Binder design against a Serinicoccus peptidase S24/S26A/S26B/S26C domain-containing protein

Target sequence: MPRSRNTQRRLGLARVSGSSMSPTLEAGDTLVVLHGGRPRVGAVVVVRLPADAGGTARPVAVKRLASVRPDGALWVRSDGTGTDSRQLGHLAPGALVAVALLRLPRWRPMRPPRVLRRAAQP

Starting minibinder: MKHTAKEVKKLLKKIDDSEEGKKELEKILTELVAKLLKLQAEAIRFEDEGKEEEAKKVYEEGEEVGKGILLVFKRWREDGFYKNELTVQ

Predicted complex (target, then binder):
Amino acid sequence: MPRSRNTQRRLGLARVSGSSMSPTLEAGDTLVVLHGGRPRVGAVVVVRLPADAGGTARPVAVKRLASVRPDGALWVRSDGTGTDSRQLGHLAPGALVAVALLRLPRWRPMRPPRVLRRAAQP
Amino acid sequence: MKHTAKEVKKLLKKIDDSEEGKKELEKILTELVAKLLKLQAEAIRFEDEGKEEEAKKVYEEGEEVGKGILLVFKRWREDGFYKNELTVQ
């Protein structure tokens, strides 16, 4: 299985239906995502969030990876307004679903806002 | 290879829905995504250097590559290979 380990990652698509990553992502945007990828800090990531206070599962989310602890725990931020690690704390390493590689058809870089770029570098 | 939408359409016409065709589609998709990521890195560099005209040319090239990627995914859906489309908030 050595060869398949190097090529096990799988590309897919995600559709954005929320606004927490505005203006980076808007509802209706298409993302090319990589399952099994390892994100760098600053990457846009698809994650599972903890259930809300009432125990209701949250929808799969897209966020900005601000940092990763040595144990693999993730600190994620919305580029716009929305629930992120500021309310939820670090996410478990297993919360990572995929790395968003590209927004399409607007393929321009998914750069964080200037303010968030400085804040996202702990 | 040329990474225009027209060239991708030509390549896709040569690929059937066999297991070998599926591998070839995945290879083409991987190459297009890699190319667009390289262009994105170039665009970021030009923007950071204040080279707006250079960045604009890279963005125009990337438009064609992006169209190619979407054509491959459309074909992937049509062939029934695509299973991981998500909705994210």
């Amino acid at each position: 299985m050595p060869r398949s380990r190097n090529t096990q990652r799988r590309l897919g698509l995600a559709r954005v239906s929320g606004s927490s990553m505005s203006p980076t992502l808007e509802a209706g945007d298409t993302l090319v995502v990589l399952h099994g990828g390892r994100p760098r800090v600053g990457a846009v990531v698809v994650v599972r969030l903890p259930a809300d206070a009432g125990g209701t599962a949250r929808p799969v989310a897209v966020k900005r990876l601000a940092s990763v602890r040595p144990d693999g725990a993730l600190w994620v931020r919305s580029d716009g307004t929305g629930t992120d690690s500021r309310q939820l704390g670090h996410l478990a390493p297993g919360a990572l679903v995929a790395v968003a590689l590209l927004r399409l058809p607007r393929w321009r870089p998914m750069r964080p806002p200037r303010v968030l770029r400085r804040a996202a570098q702990p | 290879m040329k990474h225009t939408a027209k060239e991708v359409k030509k390549l896709l016409k040569k690929i059937d829905d066999s297991e070998e065709g599926k591998k070839e589609l995945e290879k083409i998709l991987t190459e297009l995504v890699a190319k667009l990521l390289k262009l994105q890195a170039e665009a970021i560099r030009f923007e950071d250097e204040g080279k707006e005209e250079e960045a604009k040319k890279v963005y125009e090239e990337g438009e064609e590559v992006g169209k190619g990627i979407l054509l491959v995914f459309k074909r992937w859906r049509e062939d029934g290979f695509y299973k991981n489309e998500l909705t994210v908030q």

All structures and effects on binding described here are computed predictions, not measurements.

Q: In the binder, V33 touches target L11, I44 touches target P109 and R111, and D48 grazes R111. How does V33->Y/I44->Y/D48->Y compare with the starting parent sequence in predicted affinity?

A: It falls short. Y33 shifts to target L101 and L102, Y44 keeps only R111, and Y48 makes no lasting contact. Binder L37 loses L101 and L102, suggesting that Y33 crowds it out.

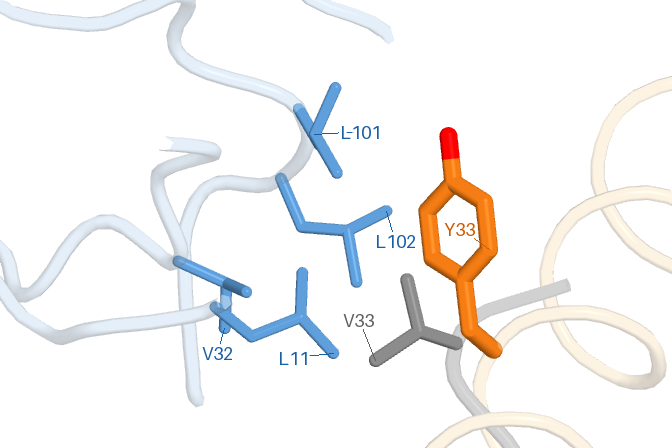
V33->Y near target L11, L101 and L102, with the old side chain gray, the new one orange and the target blue. Here and below, any dashes link polar atoms that lie close in one sampled model; some don't hold up in repeat predictions, and the text doesn't count them.

Q: Binder A43 has no lasting contact, E63 grazes target W107, and Q89 pairs with the backbone of target V60 and V62. Is A43->V/E63->G/Q89->R a predicted gain, loss or wash?

A: A gain, and it becomes the parent sequence. V43 reaches W107, while G63 and R89 keep their predecessors' contacts. Binder E47 gains a salt bridge to target R108. Extra hydrophobic cover for the tryptophan may help, though no replacement is isolated.

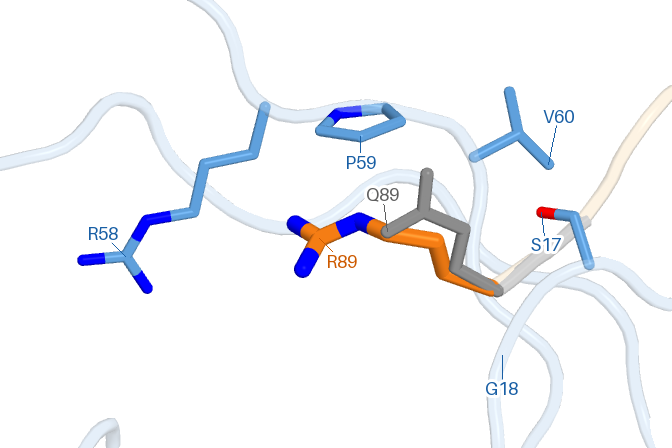
Q89->R near target R58, P59 and V60.

Q: Binder L36 touches target L102 and W107, F73 touches target G12 and L13, and E85 touches L13. Does L36->I/F73->L/E85->Q improve predicted binding?

A: No, it declines. I36 and Q85 keep their partners, but L73 loses G12. Binder V33, L37 and V43 each lose a partner, so hydrophobic packing may have loosened.

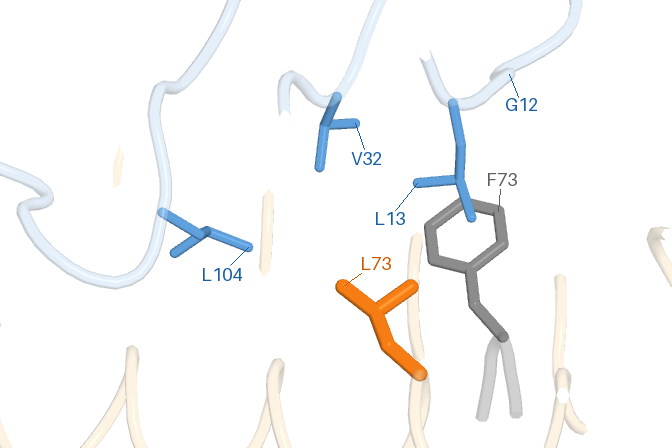
F73->L near target G12, L13 and V32.

Q: Binder V33 touches target L11, G62 grazes target W107, and R89 pairs with target V60 and V62. How does V33->F/G62->M/R89->K compare in predicted affinity?

A: It falls far short. F33 adds target L34, M62 reaches target L102, and K89 loses the V62 backbone bond. Binder L36 and L39 leave W107, perhaps displaced by the added bulk.

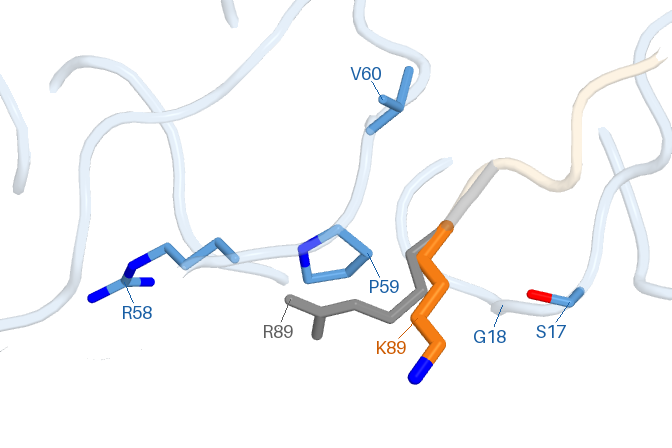
R89->K near target R58, P59 and V60.

Q: Binder Q40 hydrogen-bonds to the target W107 backbone, Y59 touches W107 and R108, and L86 rests on target A14. Is Q40->W/Y59->W/L86->S a predicted gain, loss or wash?

A: A large loss. W40 touches only target P109, and W59 loses R108. S86 keeps the backbone pairing with target L13 and R15 but leaves A14. Both the missing hydrogen bond and the thinner packing may contribute.

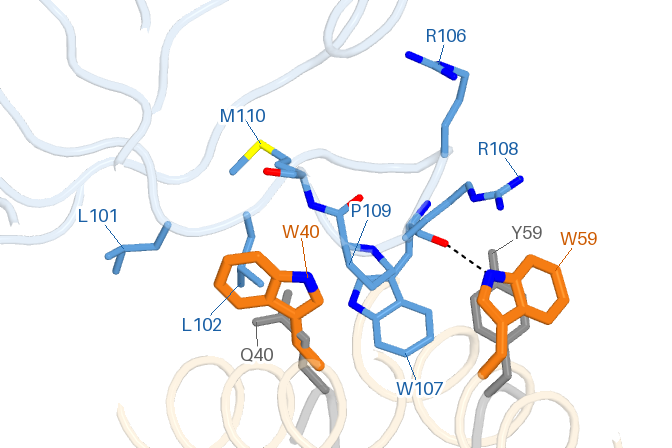
Q40->W/Y59->W near target W107, R108 and P109.

Q: Binder V33 touches target L11, L37 touches target L102, and Y82 hydrogen-bonds to the target L13 backbone. Does V33->A/L37->A/Y82->F improve predicted binding?

A: No, it declines sharply. The alanines scarcely reach the target, probably leaving its leucines poorly covered. F82 still lies against target G12 and L13 but lacks the hydroxyl for the hydrogen bond.

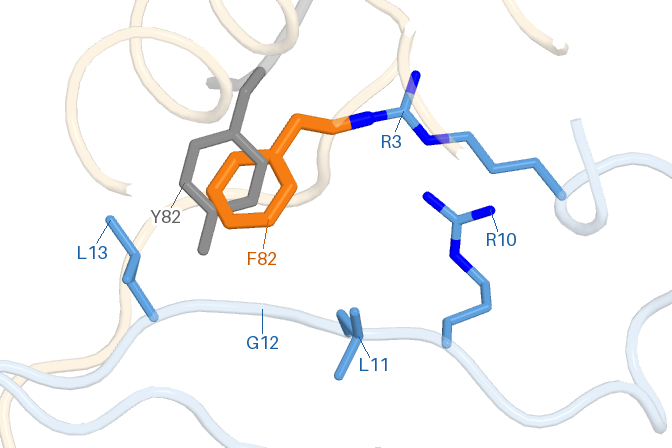
Y82->F near target L11, G12 and L13.

Q: Binder L37, L39 and L70 touch target L102, W107 and L104, respectively. How does L37->F/L39->F/L70->D compare in predicted affinity?

A: It falls far short. F37 moves to target L101 and F39 keeps W107, but D70 only grazes L104, which binder I69 also loses. A carboxylate likely suits this hydrophobic spot poorly, and new salt bridges to target R111 do not compensate.

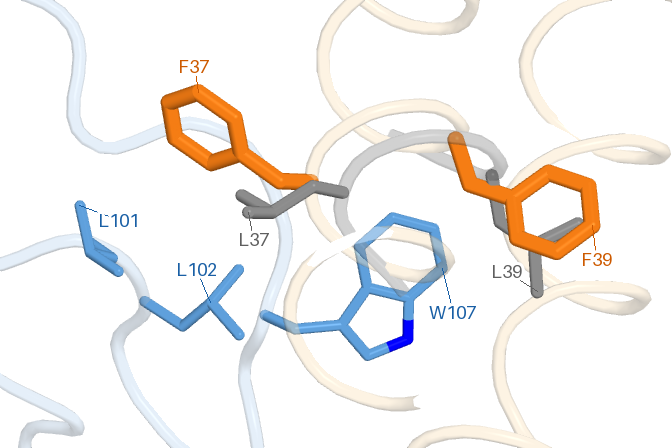
L37->F/L39->F near target L101, L102 and W107.

Q: Binder L37 touches target L102, L70 touches target L104, and V88 sits among target A14, V16, V46, V60 and V62. Is L37->F/L70->A/V88->I a predicted gain, loss or wash?

A: A large loss. I88 keeps the same partners, while F37 again moves to target L101 and A70 loses contact. Giving up the two leucine contacts is the likelier cause.

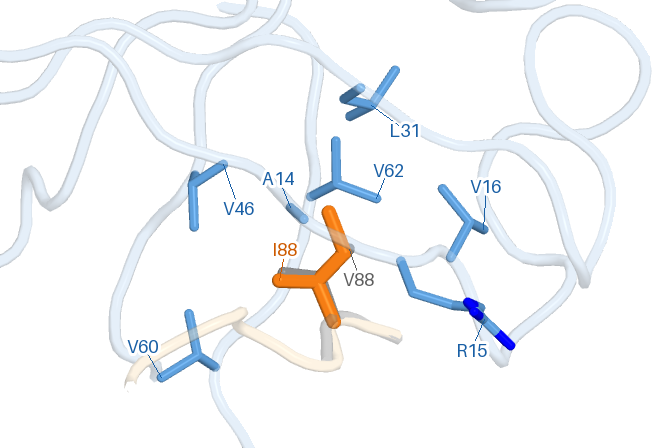
V88->I near target A14, V16, V46 and V62.

Q: Binder L71 and W76 have no lasting target contact, and R89 pairs with target V60 and V62. Does L71->M/W76->M/R89->Q improve predicted binding?

A: Yes, and this becomes the parent sequence, retaining V43 and G63. Neither methionine settles against the target, and the restored Q89 keeps the same backbone bonds. Binder F73 adds target L11, hinting at a shift in its helix, but the contacts explain little.

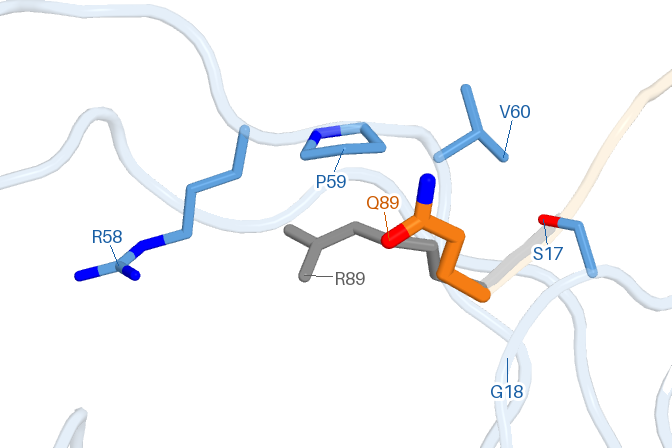
R89->Q near target R58, P59 and V60.

Q: Binder E47 forms a salt bridge with target R108, while I69 and L70 touch target L104. How does E47->Y/I69->L/L70->Y compare in predicted affinity?

A: It falls far short. Y47 loses contact, L69 keeps L104, and Y70 turns to hydrogen-bond with target T30. Binder Q40 and Y82 lose their bonds to the target backbone. Once more, losing the leucine at 70 may matter.

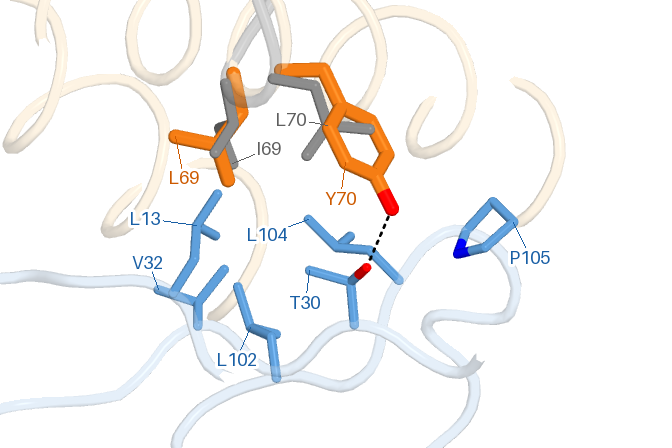
I69->L/L70->Y near target T30, V32 and L104.

Q: Binder V43 touches target W107, F73 spans target L11, G12, L13 and V32, and T87 grazes target R15, S17 and V60. Is V43->L/F73->L/T87->E a predicted gain, loss or wash?

A: A loss. L43 adds target R108 and E87 hydrogen-bonds to S17, but L73 keeps only L13. Binder Y82 loses its hydrogen bond and E85 its salt bridge to R15, possibly outweighing the additions.

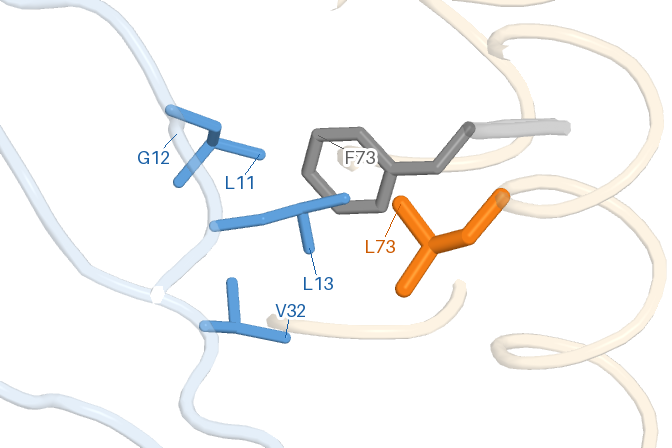
F73->L near target L11, G12, L13 and V32.

Q: Binder G66 grazes target L104, I69 rests on it, and E85 forms a salt bridge with target R15. Does G66->A/I69->L/E85->S improve predicted binding?

A: No, it declines. A66 reaches target W107 and L69 keeps L104, but S85 only brushes target L13. Short, neutral serine cannot supply the salt bridge, a plausible cost.

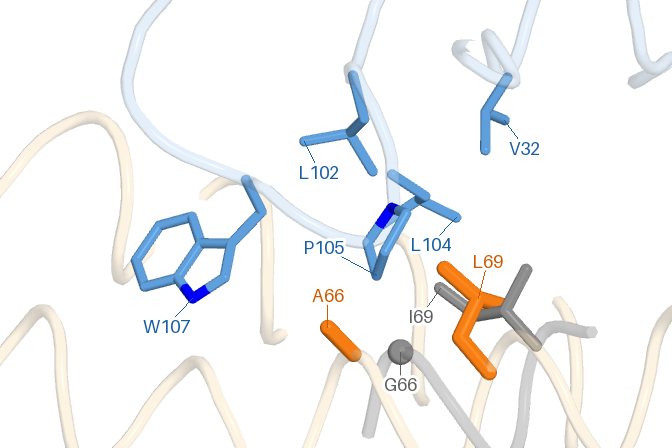
G66->A/I69->L near target L102, L104 and W107.

Q: Binder L36 touches target L102 and W107, F73 spans target L11 to L13 and V32, and T87 grazes target R15, S17 and V60. How does L36->I/F73->L/T87->V compare in predicted affinity?

A: It falls short. I36 and V87 change little, while L73 keeps only L13. Binder Y82 and E85 again lose their polar bonds, suggesting that leucine at 73 unsettles their loop.

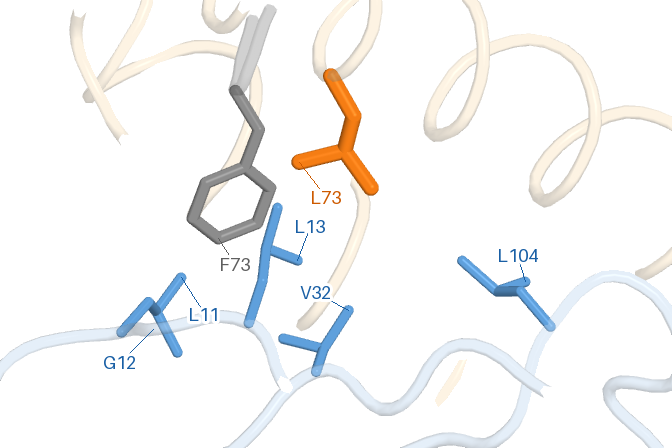
F73->L near target L11, G12, L13 and V32.

Q: Binder L29 touches target L11, V58 grazes target W107, and F73 spans target L11 to L13 and V32. Is L29->N/V58->F/F73->Y a predicted gain, loss or wash?

A: A wash, so the parent sequence stays. N29 and F58 make only glancing contact. Y73 keeps G12 and L13 and hydrogen-bonds to the G12 backbone, perhaps offsetting lost packing. Binder Q40 switches its hydrogen bond from target W107 to L101.

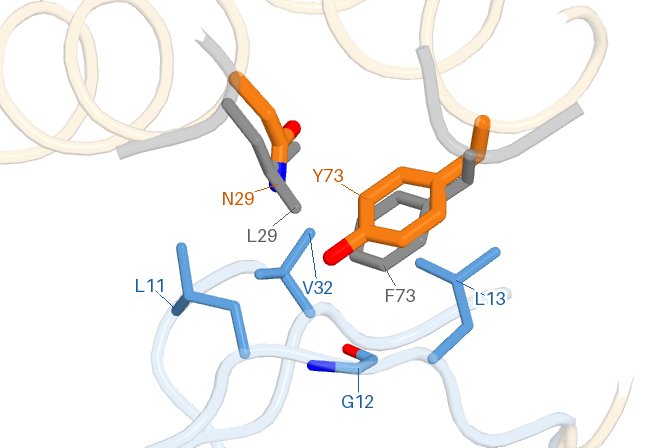
L29->N/F73->Y near target L11, G12 and L13.

Q: Binder L37, L39 and L70 rest on target L102, W107 and L104, respectively. Does L37->Q/L39->I/L70->D improve predicted binding?

A: No, it declines sharply. Q37 touches target L101 and L102 and I39 keeps W107, but D70 loses contact. Polar groups are probably poor partners for these target leucines.

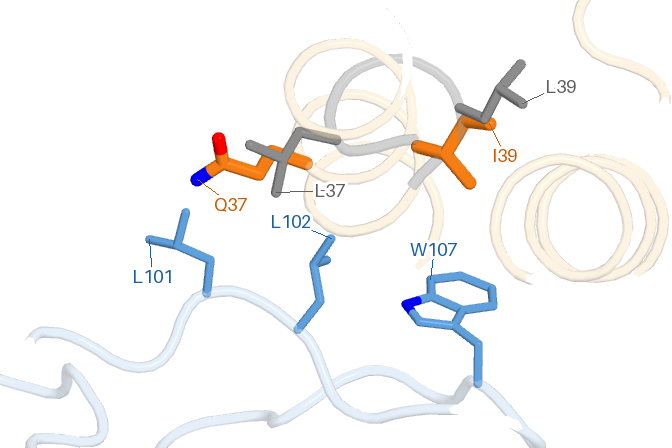
L37->Q/L39->I near target L101, L102 and W107.

Q: Binder E47 forms a salt bridge with target R108, Y59 touches target W107 and R108, and F73 spans target L11 to L13 and V32. How does E47->P/Y59->F/F73->A compare in predicted affinity?

A: It matches the parent sequence closely and is not adopted. P47 loses contact, F59 keeps only R108, and A73 only L13. New packing by binder V33 and L70 may compensate. Neither the salt bridge nor a ring at 73 appears essential, so size alone cannot explain the L73 results.

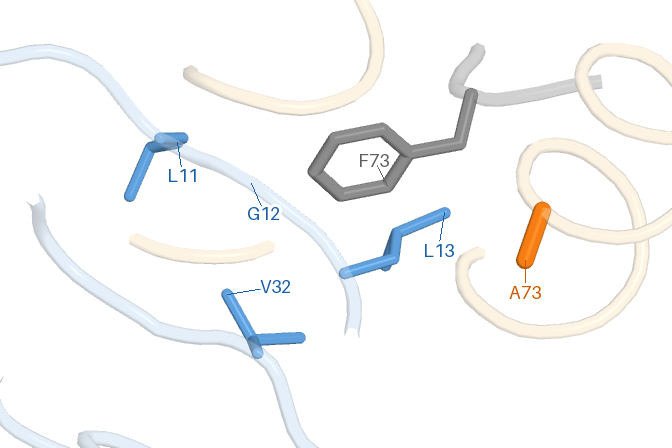
F73->A near target L11, G12, L13 and V32.

Q: Binder L36 touches target L102 and W107, E85 forms a salt bridge with target R15, and L86 rests on target A14. Is L36->W/E85->D/L86->M a predicted gain, loss or wash?

A: A large loss. W36 keeps its partners and M86 adds target V97, but the shorter D85 misses R15. Binder Q40 loses its W107 hydrogen bond and I69 leaves target L104, possibly pushed aside by the tryptophan.

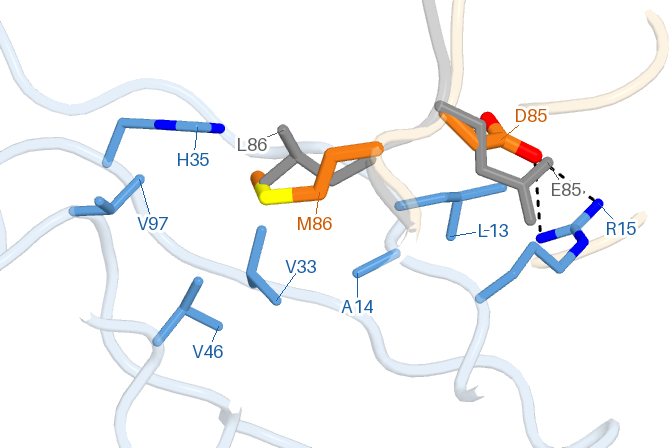
E85->D/L86->M near target L13, A14, R15 and V97.

The best design comes from the ninth trial. It carries A43->V/E63->G/L71->M/W76->M relative to the start, with a confidently modelled interface and better predicted binding.

Final sequence: MKHTAKEVKKLLKKIDDSEEGKKELEKILTELVAKLLKLQAEVIRFEDEGKEEEAKKVYEEGGEVGKGILMVFKRMREDGFYKNELTVQ

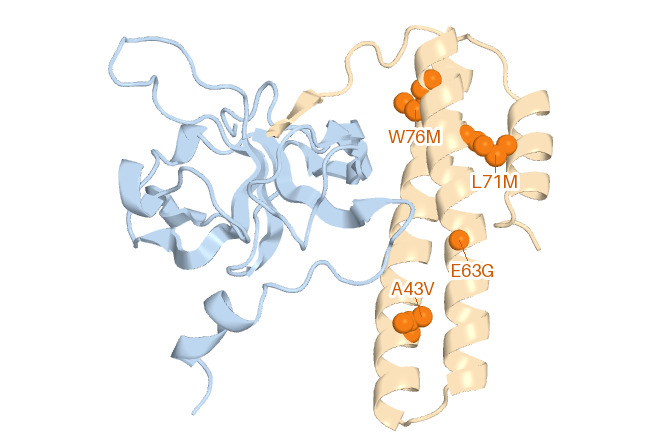
The final complex, with the target pale blue, the binder pale orange and side chains that differ from the start as orange spheres.

Because replacements always come in groups, lessons about single positions are inferences. The predictions favor a binder strand whose L86, V88 and Q89 pair with the target backbone at L13, R15, S17, V60 and V62, with aliphatic side chains at 86 and 88. Just before that strand, they favor Y82 for its hydroxyl and E85 for its reach to target R15.

On the helices, the predictions favor medium-sized aliphatic residues: binder V33 against target L11, L36 and L37 against L102, I69 and L70 against L104, and L39 and V43 against W107, whose backbone binder Q40 engages. Every trial that replaces L37, L70 or L86 brings a large predicted loss, while positions 29, 47 and 73 look more forgiving. The predictions disfavor aromatic bulk at 33, 36, 37 and 40, small or polar residues facing target L102 and L104, and leucine at 73.